Designing a nanobody against a sedge NADH dehydrogenase

The starting design is a nanobody that sits against a helix and neighboring strands of NADH dehydrogenase from Cyperoideae. Every structure and every verdict on binding here comes from computation, with no experiment behind it.

Target sequence, possibly a single domain: MAWRGNLSKGIKELRFLFCQTSPASSQTRDFVIKNYADLKTKNPKLPILIRECSGVEPQIWARYDMGVERCVRLDGLTAEQINAKLEEMAKAG

Starting nanobody: QVQLVESGGGLVQAGGSLRLSCAASGFTFPIDYMAWYRQAPGKEREWVAAILVASGYTKYADSVKGRFTISRDNAKNTVYLQMNSLKPEDTAVYYCYVISDGGYWGQGTQVTVSA

Predicted starting complex, target first:
């Protein structure tokens, strides 16, 4: 959890994409609803965008310096594994 | 000017019910997340329930699951917390929290549940 306060040191924008209703997005919806407030509170100036789109596969996009972007697919992951992926993305910048 | 106004708190006996409201005004960006937190004296503020505004997807803390219901009225930019089967351990200041362009907290409304 300490790494969450450091997201904005490397990441310039974070986007969560997932379907409102599909089972494939259920763990991502659960992760987002439980964790979005903490992430935003710890990184008040970091844009963290939620995109609930019909039929979209669950994924996180991070934008870094120099316009570099990375995508992590989240289908099949548990909420705990999604948290671990976000930590990896935070350290990659 | 952004404002969050909580109401509906008060004193109630154990087993009773209360309905909290939080009216949001002055936002120029869409609100995409609304939640309730609570803070008992001497304790850290804890998450109680949240709703994703677009889908209406909800989640609850284990301690309130089955007793509390979060809902929203998007036309009024208002989030509600229906609290049933109240227990003395539910005694706390309840805070509304919303996310749009940033995170915003209400001033809180006191809920006191007597034995």
């Amino acid at each position: 959890m300490a790494w969450r306060g450091n997201l904005s040191k490397g990441i310039k924008e974070l986007r969560f994409l997932f379907c409102q209703t599909s089972p494939a997005s259920s763990q991502t919806r659960d992760f987002v609803i439980k964790n979005y407030a903490d992430l935003k509170t710890k990184n008040p100036k970091l844009p963290i965008l939620i995109r609930e789109c019909s039929g979209v596969e669950p994924q996180i996009w991070a934008r870094y310096d120099m316009g570099v972007e990375r995508c992590v697919r989240l289908d099949g992951l548990t909420a705990e594994q999604i948290n671990a992926k976000l930590e990896e993305m935070a350290k990659a910048g | 000017q952004v404002q969050l106004v909580e109401s509906g708190g008060g004193l109630v006996q154990a087993g009773g019910s209360l309905r909290l409201s939080c009216a949001a005004s002055g936002f120029t960006f869409p609100i995409d997340y609304m939640a309730w937190y609570r803070q008992a004296p001497g304790k850290e503020r804890e998450w109680v329930a949240a709703i994703l505004v677009a889908s209406g997807y909800t989640k609850y803390a284990d301690s309130v699951k089955g007793r509390f219901t979060i809902s929203r009225d998007n036309a009024k930019n208002t989030v509600y917390l229906q609290m049933n089967s109240l227990k003395p351990e539910d005694t706390a200041v309840y805070y509304c929290y919303v996310i749009s362009d940033g995170g915003y907290w209400g001033q809180g409304t006191q809920v006191t549940v007597s034995a």

Numbering is sequential along each chain, with no antibody scheme, and residues are the binder's unless marked as the target's. In CDR1, D32 and Y33 lie against target Y36. In CDR2, L52 touches target F18, I33 and E52, while K59 forms a salt bridge with target D30. CDR3 reaches target Y36, A37, K40 and T41. Each mutant is built on, and compared with, the working design, the best so far.

1. Q: Y97 in CDR3 packs on target A37 and hydrogen-bonds to target T41. What does Y97F do?

A: It outperforms the start in silico and becomes the working design. The ring stays on target A37. The lost hydrogen bond seems dispensable, though the contacts do not explain the gain.

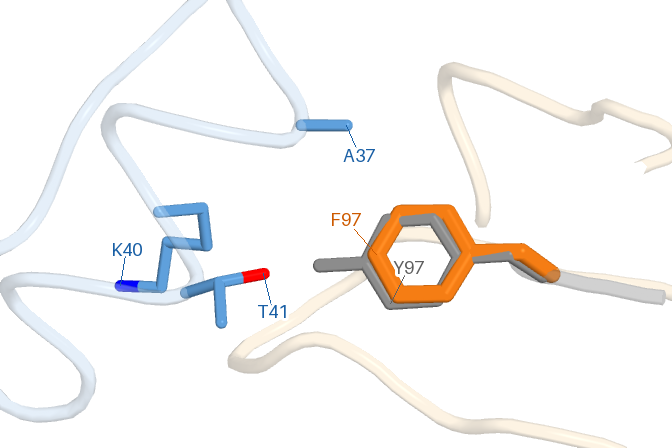
Y97F beside target A37, K40 and T41, with the old side chain gray, the new one orange and target residues blue. Here and below, any dashes link polar atoms that lie close in one sampled model; the text goes by what most predictions agree on, which may be fewer bonds.

2. Q: D32 hydrogen-bonds to target Y36, Y33 to the target I33 backbone, and G102 grazes target K40. How does D32T/Y33H/G102F fare?

A: It underperforms badly in silico. Both hydrogen bonds vanish, H33 packs only on target I33, and T32 and F102 make glancing contact. CDR1's looser hold on the helix may be responsible.

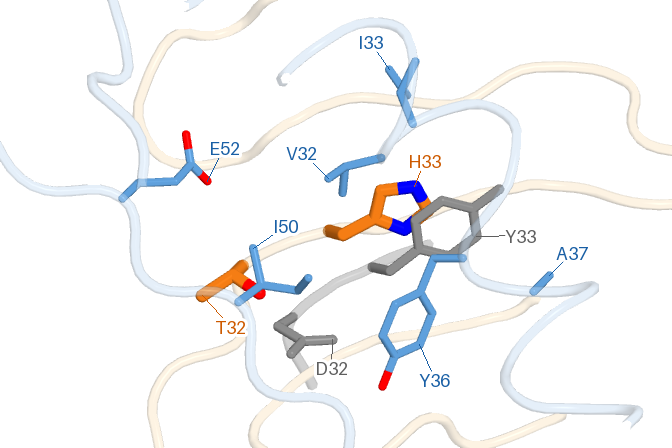
Y33H and D32T with target I33, Y36, A37, I50 and E52.

3. Q: D32 touches target Y36, L52 rests on target F18, I33 and E52, and the D101 backbone bonds to target K40. What about D32Y/L52I/D101L?

A: In silico it underperforms by a wide margin. No reliable binding arrangement emerges, so contacts cannot identify a culprit.

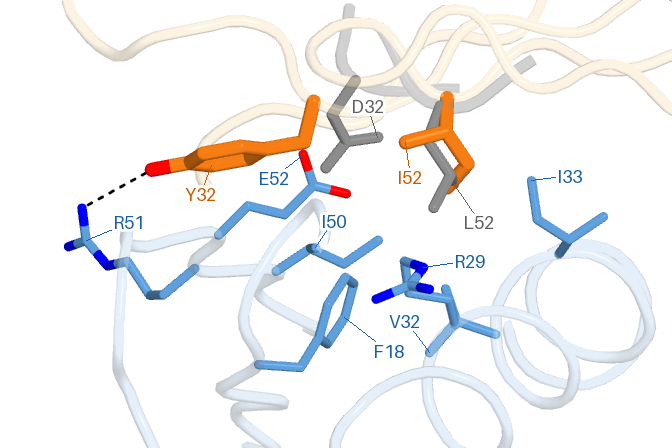
L52I and D32Y near target F18, I33, I50 and E52.

4. Q: A54 touches target E52, F97 touches target A37, and G103 brushes target K40. Where does A54S/F97Y/G103D lead?

A: This mutant outperforms in silico, and all three substitutions carry forward. The nanobody shifts: D103 forms a salt bridge with target K40, the restored Y97 hydrogen-bonds to target Y36, and S54 bonds through its backbone to target E52. D32 moves over to target R51. The new polar pairings plausibly help, but none is tested alone.

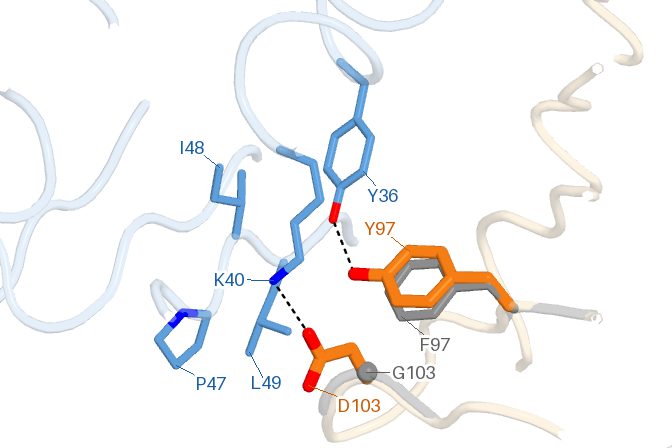
F97Y and G103D near target Y36 and K40, with the old binder laid onto the new pose.

5. Q: M34 has no lasting contact, L52 nestles among target F18, R29, I33, I50 and E52, and S100 skims target I50. What follows from M34H/L52Y/S100D?

A: It underperforms severely in silico, with no dependable placement. Position 34 usually faces a nanobody's core, so histidine might disturb the fold, but the cause is unresolved.

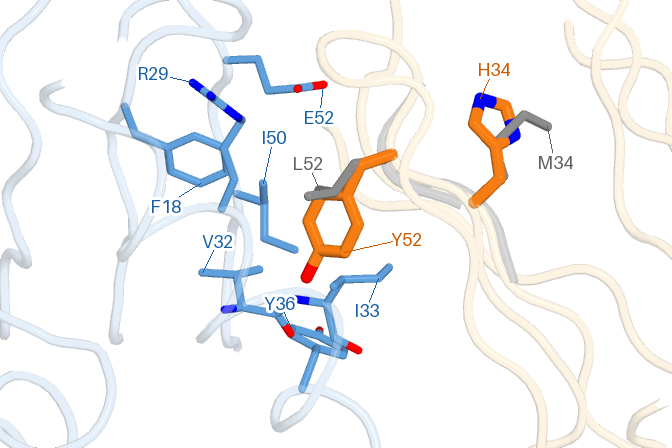
L52Y and M34H laid onto the earlier pose, near target F18, R29, I33 and Y36.

6. Q: D32 pairs with target R51, L52 occupies the patch by target F18, and S55 hydrogen-bonds to target E52. How does D32I/L52Y/S55T compare?

A: The mutant greatly underperforms in silico and finds no convincing pose. Lost polar contacts or crowding could be at fault.

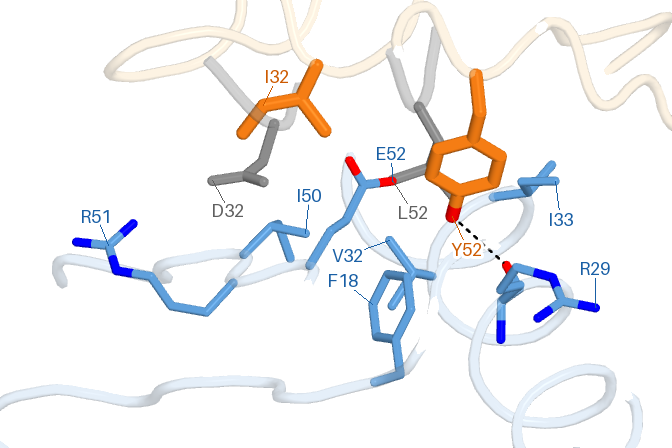
L52Y and D32I with target F18, R29, I50, R51 and E52.

7. Q: F29 makes no stable contact, I99 packs on target Y36, L49 and I50, and D103 pairs with target K40. What happens with F29S/I99F/D103G?

A: In silico it underperforms heavily, and its placement is uncertain. Removing the acid rules out that salt bridge, though the other substitutions may matter as much.

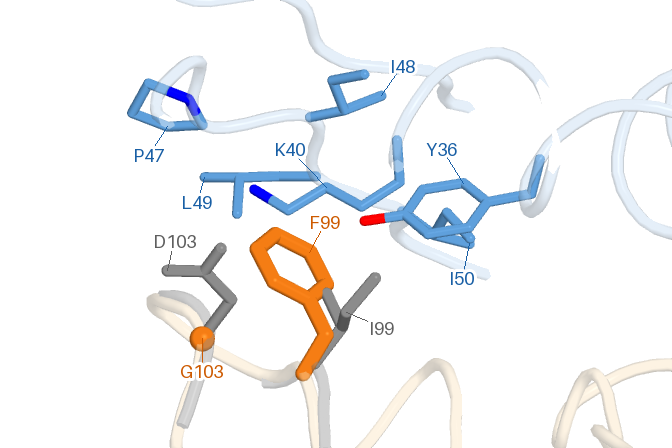
I99F and D103G laid onto the earlier pose, near target Y36, K40, L49 and I50.

8. Q: L52 lies by target F18, the V53 backbone bonds to target E52, and D103 meets target K40. And L52F/V53A/D103G?

A: It underperforms sharply in silico. The pose shifts, F52 misses target R29 and I50, A53 loses contact, and the salt bridge goes. Losses at both ends of the interface probably add up.

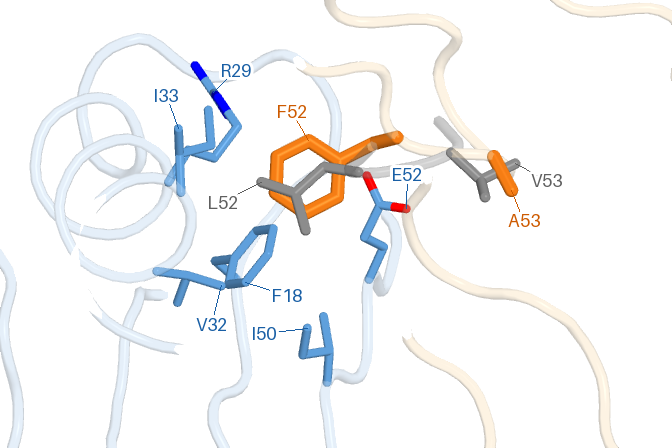
L52F and V53A with target F18, R29, I33, I50 and E52.

9. Q: D32 touches target I50, R51 and E52, Y33 packs on target Y36 and I50, and L52 lies among target F18, R29 and I33. What does D32I/Y33I/L52Y bring?

A: It outperforms in silico and is adopted as the working design. In a shifted pose, Y52 keeps those three neighbors and hydrogen-bonds to the target R29 backbone. I32 packs on target I50, the new I33 hardly reaches the target, and framework Y37 and W47 settle against the helix.

Mutant 6 shares D32I/L52Y, so the difference lies in adding Y33I or keeping S55. Perhaps a smaller residue at 33 makes room for tyrosine at 52.

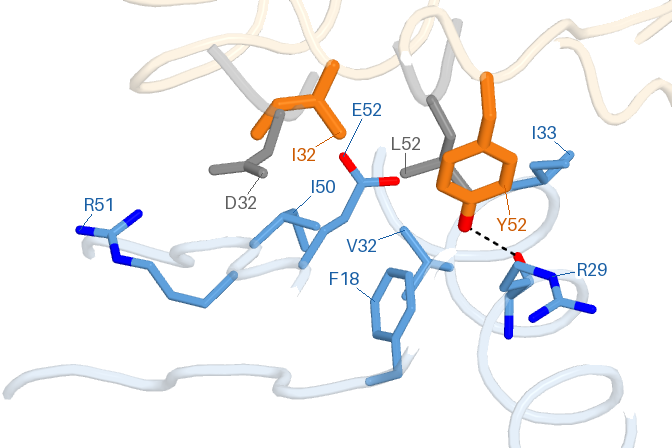
L52Y and D32I beside target F18, R29, I33, I50 and R51.

10. Q: I33 brushes target V32 and I33, Y52 bonds to target R29, and D103 now packs on target Y36 and K40. What comes of the reversions I33Y/Y52L/D103G?

A: They underperform dramatically in silico. Y33 packs on target I33, but L52 and G103 only skim the surface, which likely costs more than Y33 returns.

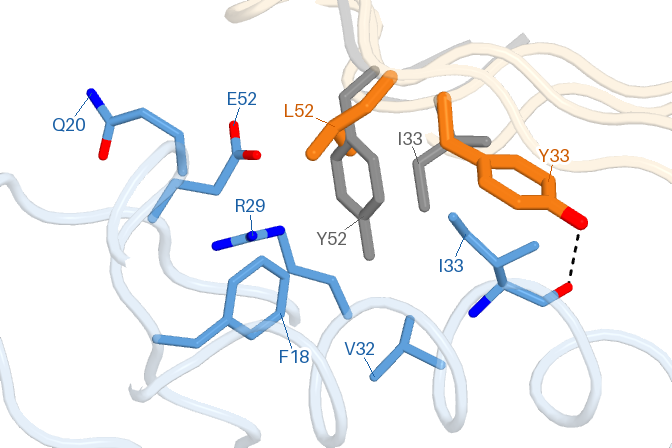
Y52L and I33Y with target F18, R29, V32 and I33.

11. Q: Y52 bonds to target R29, S55 touches target Q20, and Y97 touches target A37. How does Y52F/S55Y/Y97W do?

A: It underperforms by a long way in silico. F52 keeps the packing without the hydrogen bond, and Y57 loses its bond to target D30. The larger rings add contact with target T21 and Y36, apparently without compensating.

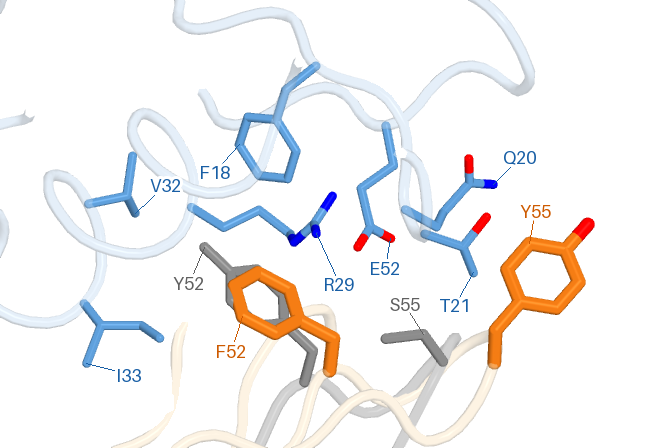
Y52F and S55Y near target F18, Q20, T21, R29 and I33.

12. Q: Y57 bonds to target D30 and packs on target I33, G102 grazes target Y36, and D103 rests on target Y36 and K40. What of Y57R/G102I/D103Y?

A: In silico this mutant underperforms steeply. R57 turns toward the target T21 backbone and lies near target R29, where like charges may repel. Y103 retains the packing but has no charge, and I102 finds no partner.

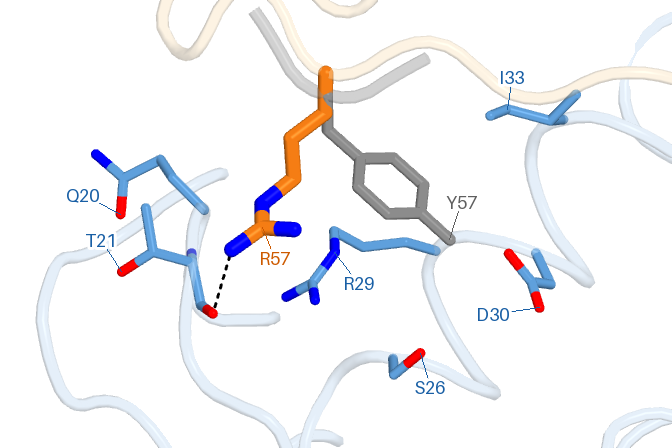
Y57R with target T21, R29, D30 and I33.

13. Q: I32 packs on target I50, S54 bonds to target E52, and I99 packs on target Y36. What is the effect of I32N/S54L/I99Y?

A: It underperforms drastically in silico, yielding no trustworthy pose. Swapping polar and nonpolar character at 32 and 54 may mismatch their partners.

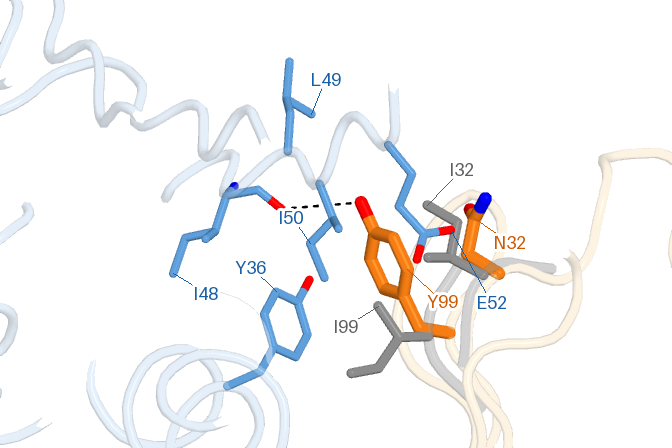
I99Y and I32N near target Y36, I50 and E52.

14. Q: S54 bonds to target E52, Y97 lies on target A37, and G102 skims target Y36. How does S54D/Y97H/G102R turn out?

A: The mutant underperforms strongly in silico. H97 and R102 keep similar contacts, whereas D54 trades a hydrogen bond for a like charge beside target E52, making repulsion the leading suspect.

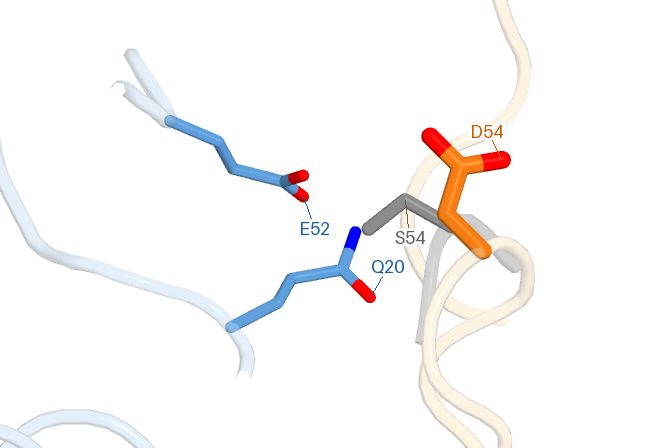
S54D beside target Q20 and E52.

15. Q: D103 packs on target Y36 and K40. What does D103V do on its own?

A: It underperforms in silico. Valine keeps both neighbors and adds target A37, which Y37 loses. An acid probably suits the nearby lysine better, even without a salt bridge.

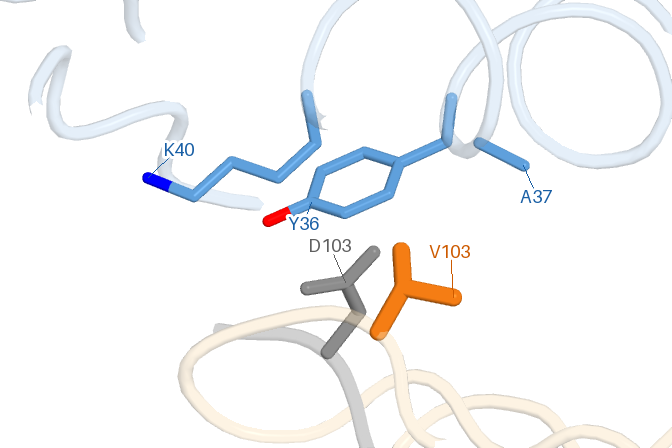
D103V with target Y36, A37 and K40.

16. Q: G102 only brushes target Y36. What does G102D change?

A: It roughly ties in silico, so the working design stands. D102 forms a salt bridge with target K40, but an exposed ion pair may barely repay the water it displaces.

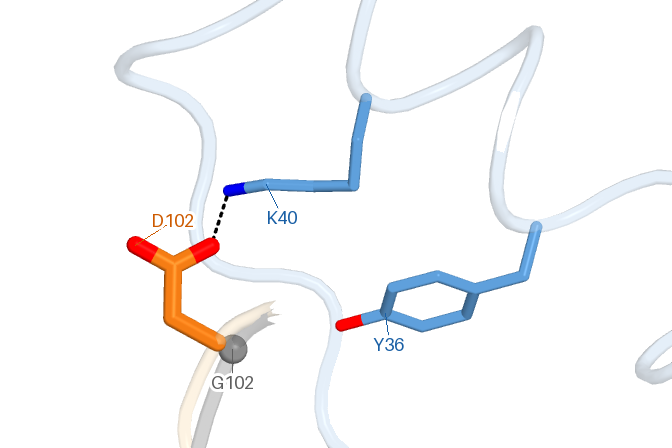
G102D with target Y36 and K40.

17. Q: S54 bonds to target E52, Y97 packs on target A37, and I99 packs on target Y36. What results from S54G/Y97I/I99L?

A: In silico it underperforms by far, with no credible pose. Losing a hydroxyl and a ring while reshaping position 99 may remove too much support.

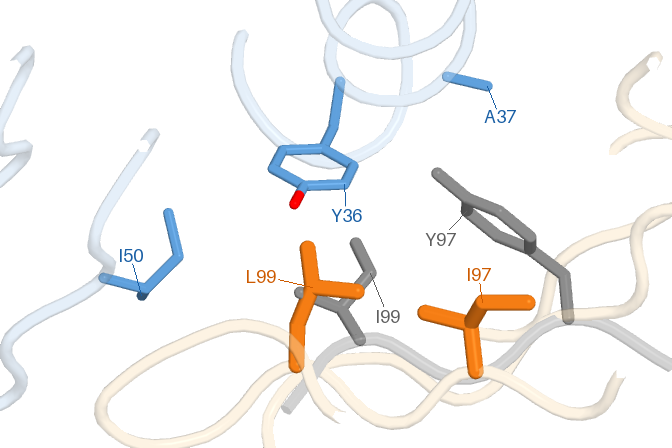
I99L and Y97I near target Y36, A37 and I50.

The best design overall is mutant 9, which far outperforms the start in silico and has a confidently predicted interface. Its net substitutions are D32I/Y33I/L52Y/A54S/G103D.

Final sequence: QVQLVESGGGLVQAGGSLRLSCAASGFTFPIIIMAWYRQAPGKEREWVAAIYVSSGYTKYADSVKGRFTISRDNAKNTVYLQMNSLKPEDTAVYYCYVISDGDYWGQGTQVTVSA

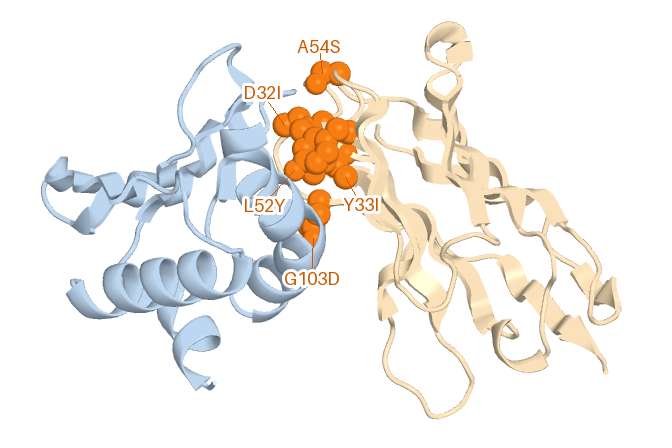
The final complex, with the target pale blue, the binder pale orange and side chains that differ from the start as orange spheres.

What does this target want? The predictions favor covering target I33 with W47, A50, Y52 and Y57, and target Y36 and A37 with I99, Y97 and Y37. They favor tyrosine at 52, reaching the target R29 backbone, together with isoleucines at 32 and 33. Around this packing, the preferred design places serine at 54 by target E52, Y57 and K59 by target D30, and an acid at 103 by target K40.

They disfavor valine at 103 and show no gain from a second acid at 102. Mutants with an acid at 54, arginine at 57 or a replacement for I99 all fare poorly, though always with other substitutions present, so these are cautions rather than isolated effects.